# Antibody recognition of a DUF3019 domain-containing protein

## The tryptophan patch and its surroundings

A tryptophan in a strand of the target anchors a greasy patch, and an acidic loop lies within reach of the same binder. The target is a DUF3019 domain-containing protein from Spongiibacter, and the sequence shown may be one domain of it. The binder is an antibody Fv with a heavy and a light variable domain. Every structure and every binding effect reported here was computed; none was measured.

Target sequence: MKAVMATKVLIGCLSVSAWCYGAEPEQCLNWTVETHNSASKASSCAYYMRDKVSTRFLVQNQCESRVSGVFSYTREDAVRPLSVQAFDVEPGEVEEVANPCDEAGDWRIQVSQVSY

Starting design, heavy then light chain: VH: QVQLQESGPGLVKPSETLSLTCTVSGGSISNSNYSWGWIRQPPGKGLEWIGSIDGNGSTKYNPSLKSRVTISVDTSKNQFSLKMNSMTAADTAVYYCARREISQFWFGTEEGPKGLDYWGQGTLVTVSS VL: QSALTQPPSVSGAPGQRVAISCTGSSANIGGDYAVHWYQQLPRTAPKLLIYGNTNRASGVPDRFSGSQSGTSASLVITGLQPEDEADYFCQSYDDSLRARVFGTGTKVTVL

Structure prediction before any mutation:
């Protein structure tokens, strides 16, 4: 079993500078995607589901204030979300927003309504 | 502007392996917002999805063909390839490569799933003894 | 057998309205999987017209429109032009087949 390391979503700037940060709360959230097989304790898949993969979505609030928003996931080719989750994260904290179990783990993610 | 071009042999003998390459220009194949697919069309017939590969090398296959299909990517050449084993006359078709936007994360509003927005010209592959 | 069925042909005079149906099932269109539409001019590669049920691709005239209801989708061409004479294919995902699927195709003839 292997966890996939964190992936940052970058909007606007590849280099850190004071005038590129701090304007929008979306820009100081750090999203991590982990993939686990059914044998892992971190997996949402039942142990007998050996052909299935759990996809664990984590958000870390790297902003100076509390941040809230809406997280949804959808099958890649589907129009409507399968799940819509609110999140509300204190500065410096990490929250698991979702951990769906599926055959492929290829989810399409939308993050919206992000605010202080 | 992205352009896709198929290359490979136009004639394959029965039971042999087809090997096709799609060369991408005007964009990077390793861009994680896109997947790269293979589609075929027998002469005078409809379209069949074969499979796809994304910039990270993750593959999806049509289960009806999966046992004999391999799709791979070569990021250094900005190319992706199709290998199809055990060719028969039923596999005679025009083979297309195409691109699809798949971005994993969307912030704000998005318009939903995307279609195949760029296609190669297609290459005819005939399976004949 | 095709998971998405289209009429083999439709025809209309210039300026008329034609509609092309794409009939699926609960495993594809009825499962909220998006429908895309492609135009294939004679001896050319397909070209994306409509994606995500209703969105026109860049450069596609507004006389082309898509819709979805229940297990079916429709492509409508208003103000039919001679250059619209082509084959048209719908495309979706089928969860029971675990595959992207194309419709059977419809030849549009301009009279």

Residues are numbered sequentially along each chain. The tryptophan is target W31. In the starting model, heavy F105 packed against it and against target V33, F57, I109 and V111. Heavy W106 and G108 paired through their backbones with the target strand holding I109 and V111. Heavy K60 and R100 faced target E76, while light Y33, A34 and R100 reached target D77. Each variant below was compared with the parent sequence, meaning the best design up to that point.

## Along CDR-H3, from the acidic loop to the strand

The first variant carried the heavy-chain substitution P113M, near the end of CDR-H3. Once it was in the sequence, predicted affinity was much lower, and the parent sequence was retained. P113 had packed on target D77, A78, V79 and R108, whereas M113 could not be placed with confidence. Proline's compact, rigid ring may suit this spot better than a long, flexible side chain.

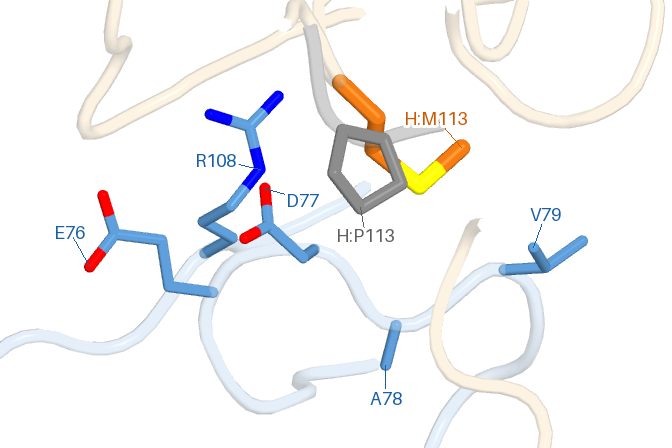
Heavy P113M with target residues E76, D77, A78, V79 and R108; the old side chain is gray, the new one orange and the target blue. Here and below, any dashes link polar atoms that lie close in one sampled model; the text counts only contacts that most of the models share.

Next came heavy W106S, in the stretch of CDR-H3 beside the target strand. The predicted binding verdict on it was favorable, and S106 was carried forward. The backbone hydrogen bonds to target I109 and V111 survived, and the serine side chain added one to the backbone of I109. The tryptophan side chain had made no notable contact of its own, so a small polar group may simply fit this strand edge better. The gain came despite some lost packing elsewhere, including heavy F105 on target F57.

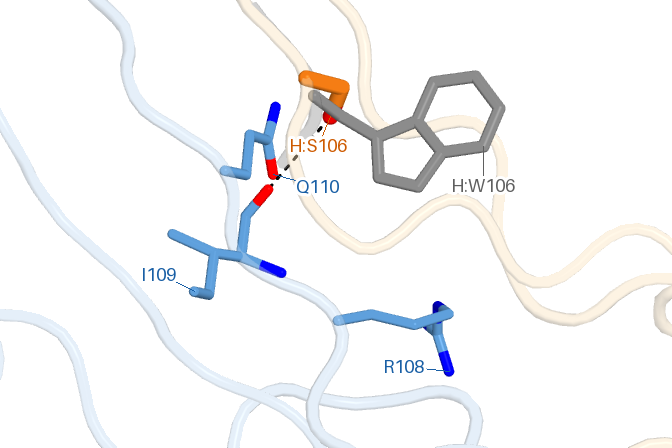
Heavy W106S with target residues R108, I109 and Q110.

Heavy R100N exchanged a charged side chain for a neutral one beside the acidic loop. With this substitution made, predicted binding to the target went down, and R100 was kept. The arginine had formed salt bridges with target E76 and D77; the asparagine had only a marginal contact with E76. Loss of positive charge opposite two acids is a likely reason.

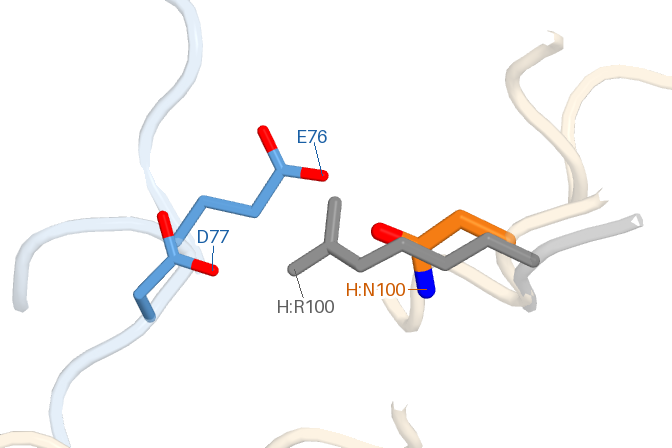
Heavy R100N with target residues E76 and D77.

Two adjacent heavy-chain substitutions, G112Y and P113E, were then made together. Given both, the variant was expected to fall far short of the parent sequence in binding, so neither was kept. G112 had made only slight contact with target R108, while P113 had packed on target D77, A78 and R108. Neither new side chain had a confident position, so the model does not show how the damage arose or which substitution caused it.

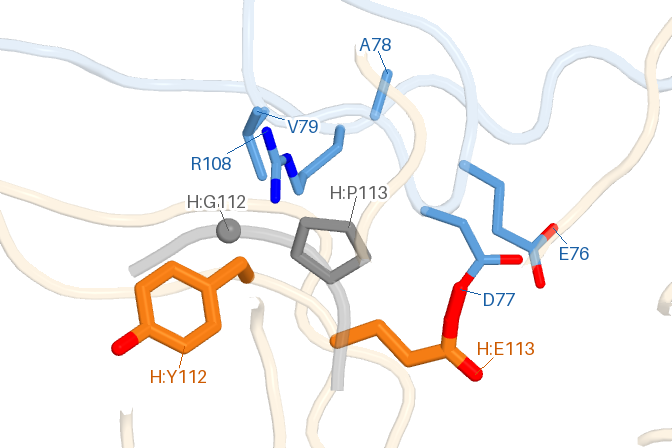
Heavy G112Y and P113E with target residues E76, D77, A78, V79 and R108.

## The aromatic contact and the charged flanks

Heavy F105W and E110D were also introduced as a pair, the first at the W31 patch and the second beside target R108. Scored against the target, the variant showed a predicted gain in affinity, and both substitutions were carried forward. F105 had packed on target W31 and I109 in the parent model; W105 covered W31, V33, F57, F71, I109 and V111. D110 preserved both the salt bridge with R108 and the packing on Q110. The larger aromatic surface may have helped, but the pair was not separated.

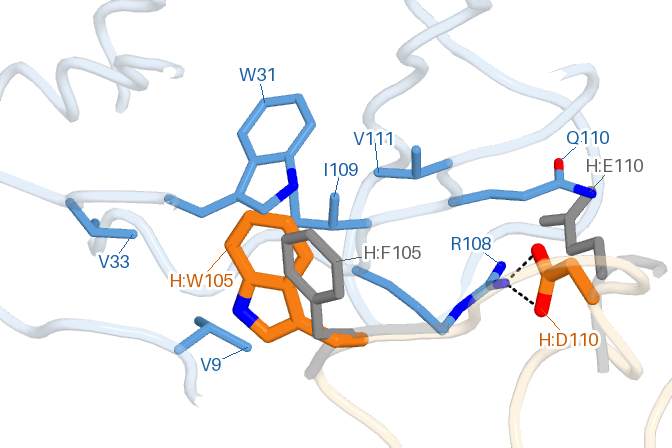
Heavy F105W and E110D with target residues V9, W31, V33, R108, I109, Q110 and V111.

Heavy P113K placed a long, positively charged side chain where proline had packed on target D77, A78 and R108. Once it was in the sequence, predicted affinity was much lower, and P113 stayed. K113 had no confident position, even with acidic D77 nearby. Since neutral methionine had also failed in the predictions, charge alone is an unlikely explanation; loss of proline's compact shape fits both results.

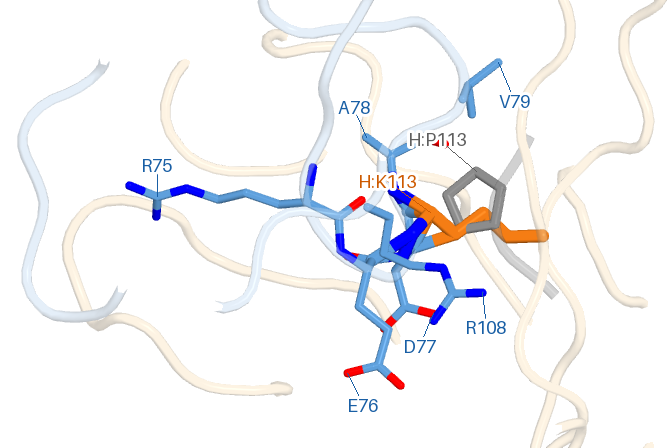
Heavy P113K with target residues R75, E76, D77, A78, V79 and R108.

Heavy R100K kept the positive charge at position 100 but changed the shape of the group carrying it. The predicted binding verdict was unfavorable, and arginine was retained. R100 had both packed on target E76 and formed a salt bridge with it; K100 kept only the salt bridge. Arginine's broader charged group probably offers more contact surface than lysine's, so charge seems necessary here but not sufficient.

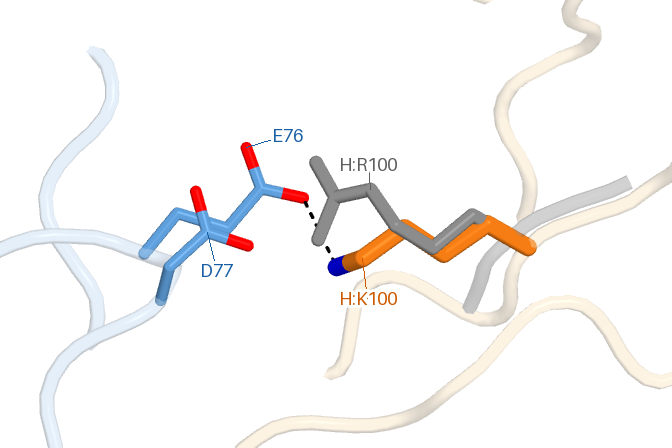
Heavy R100K with target residues E76 and D77.

## The light-chain edge and the start of the CDR-H3 tip

Light D32N, in CDR-L1, replaced an acid with its neutral amide. With it made, predicted binding to the target went up, and N32 was carried forward. D32 had formed a salt bridge with target R80. N32 gave that up, but packed on target V79 and R80 and hydrogen-bonded through its side chain to the backbone of R80. The backbone pairing with V79 was unchanged. The amide's polar contacts may have more than repaid the lost charge pair.

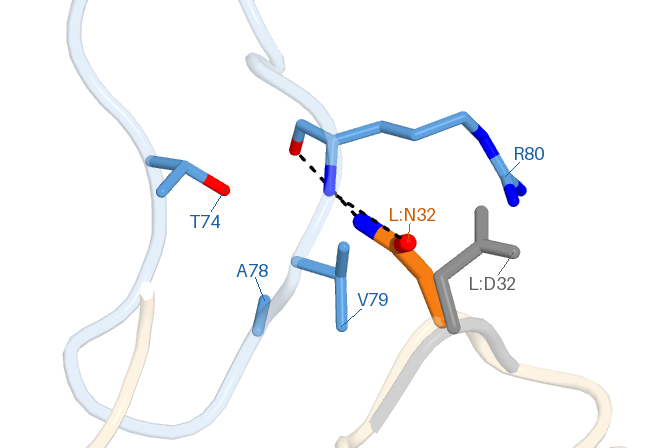
Light D32N with target residues T74, A78, V79 and R80.

Heavy I102V and S103K, neighbors in CDR-H3, were tested together. Given both, the variant was expected to surpass the parent sequence in binding, and both were carried forward. Position 102 touched target E76 only lightly before and after, as did position 103 with target R108. These contacts do not explain the predicted gain, nor do they show which substitution mattered.

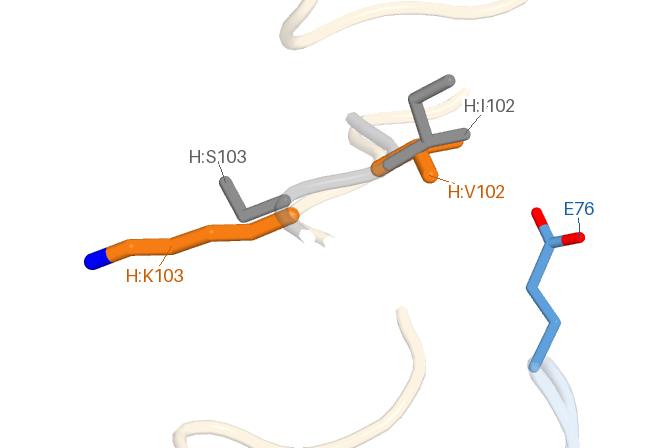
Heavy I102V and S103K, with target residue E76.

## The middle of CDR-H3

Heavy Q104R added a positive charge beside the W31-packing residue. Scored against the target, the variant showed no predicted change in affinity, and Q104 was kept. The backbone pairing with target I109 remained, and R104 gained a salt bridge with target E76. Heavy K60 and R100 already engaged E76, so another positive charge may have been redundant.

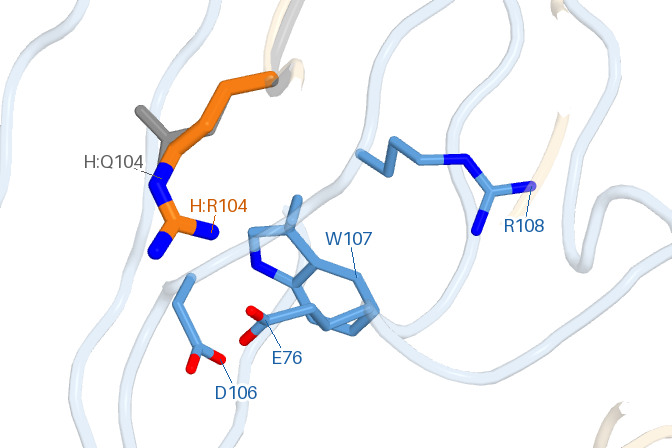
Heavy Q104R with target residues E76, D106, W107 and R108.

Heavy Q104L put a greasy side chain at the same position. Once it was in the sequence, predicted affinity was essentially unchanged, and Q104 again stayed. The backbone pairing with target I109 was the only notable contact in either version. Position 104 therefore seems to contribute mainly through its backbone.

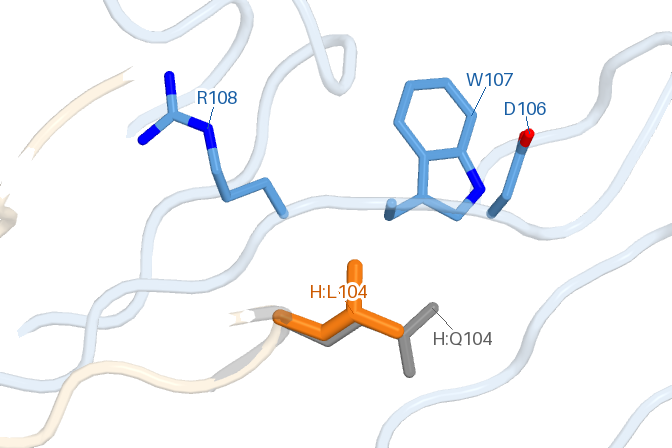
Heavy Q104L with target residues D106, W107 and R108.

Heavy S106L and light N53K were combined, one at the strand edge and the other in CDR-L2. The predicted binding verdict was strongly unfavorable, and neither was kept. L106 packed on target I109 but lost its backbone pairing there, and heavy G108 lost its backbone pairing with target V111. K53 gained packing on target V79. The bulk of leucine may have disturbed the strand pairing, although the joint test cannot assign the loss.

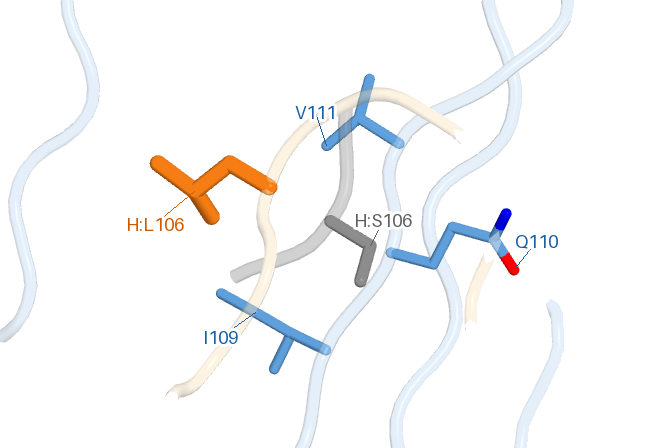
Heavy S106L with target residues I109, Q110 and V111.

Heavy K103Y introduced an aromatic side chain where lysine had only grazed target R108. With it made, predicted binding to the target went down sharply, and K103 was retained. Y103 packed on target V79 and hydrogen-bonded to its backbone, but the whole pose shifted. Heavy W105 left target W31, heavy K60 lost its salt bridge with E76, and heavy Q104 lost its pairing with I109. The new local contacts probably did not compensate for those losses.

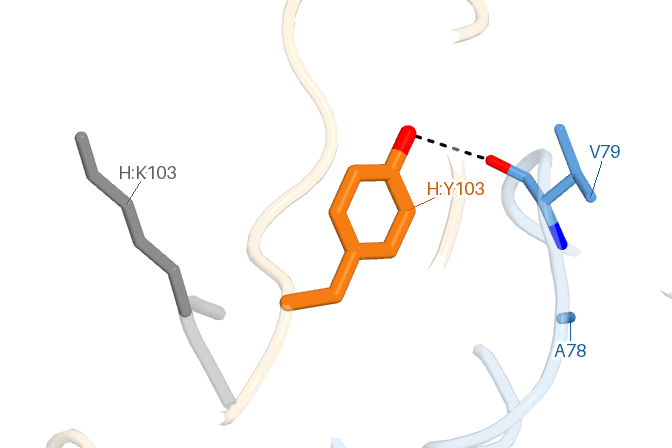
Heavy K103Y with target residues A78 and V79, the old binder laid onto the new pose.

Heavy W105L replaced the aromatic side chain at the W31 patch with a smaller, greasy one. Given this substitution, the variant was expected to fall far short of the parent sequence in binding, and W105 was kept. L105 still packed on target W31 and I109, but lost V33, F57, F71 and V111. A smaller side chain without an aromatic ring probably covers too little of this patch.

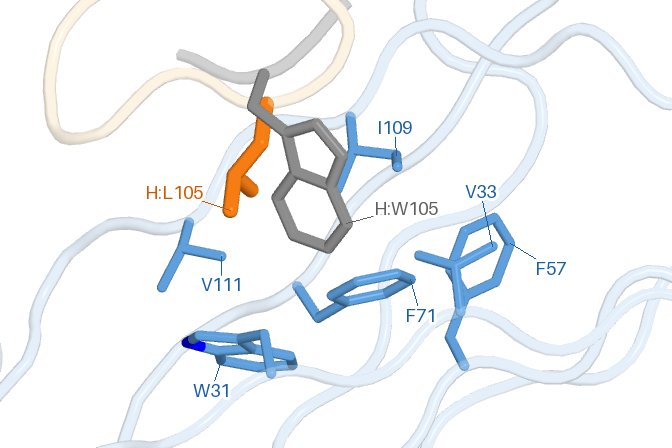
Heavy W105L with target residues W31, V33, F57, F71, I109 and V111.

## The assembled interface

The best design overall was the parent sequence of that last comparison. It carried heavy I102V, S103K, F105W, W106S and E110D with light D32N, and was predicted to bind far better than the starting design.

Final design, heavy then light chain: VH: QVQLQESGPGLVKPSETLSLTCTVSGGSISNSNYSWGWIRQPPGKGLEWIGSIDGNGSTKYNPSLKSRVTISVDTSKNQFSLKMNSMTAADTAVYYCARREVKQWSFGTDEGPKGLDYWGQGTLVTVSS VL: QSALTQPPSVSGAPGQRVAISCTGSSANIGGNYAVHWYQQLPRTAPKLLIYGNTNRASGVPDRFSGSQSGTSASLVITGLQPEDEADYFCQSYDDSLRARVFGTGTKVTVL

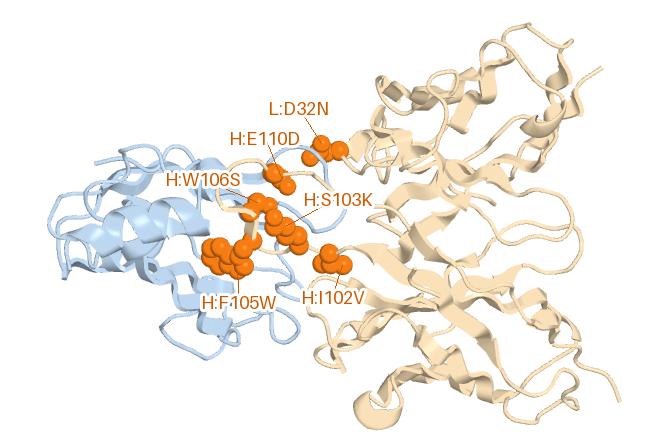
The whole final complex, with the target pale blue, the binder pale orange and the side chains that differ from the start as orange spheres.

## What this target wants from a binder

The predictions favor a large aromatic side chain at heavy 105, filling the patch around target W31. Leucine there was much poorer, while the gain from phenylalanine to tryptophan remains tied to E110D. Beside it, heavy 106 favors small, polar serine over tryptophan; leucine also looked poor, but was tested only alongside light N53K. Backbone pairing with target I109 and V111 should be preserved.

Opposite target E76, heavy 100 favors arginine, since neither asparagine nor lysine matched it. Heavy 113 favors proline: methionine and lysine each cost much predicted affinity, as did glutamate in its pairing with G112Y. Light 32 favors asparagine over aspartate near target R80. Heavy 104 tolerated arginine and leucine equally, so it offers freedom rather than an evident gain. At heavy 103, tyrosine is best avoided, while the benefit of lysine cannot be separated from that of I102V. An acid at heavy 110 keeps the salt bridge with target R108, though its value was never isolated.

The broader lesson is that a new contact counts only if the existing ones survive it: the predictions disfavored K103Y despite its added hydrogen bond, and were indifferent to the extra salt bridge of Q104R.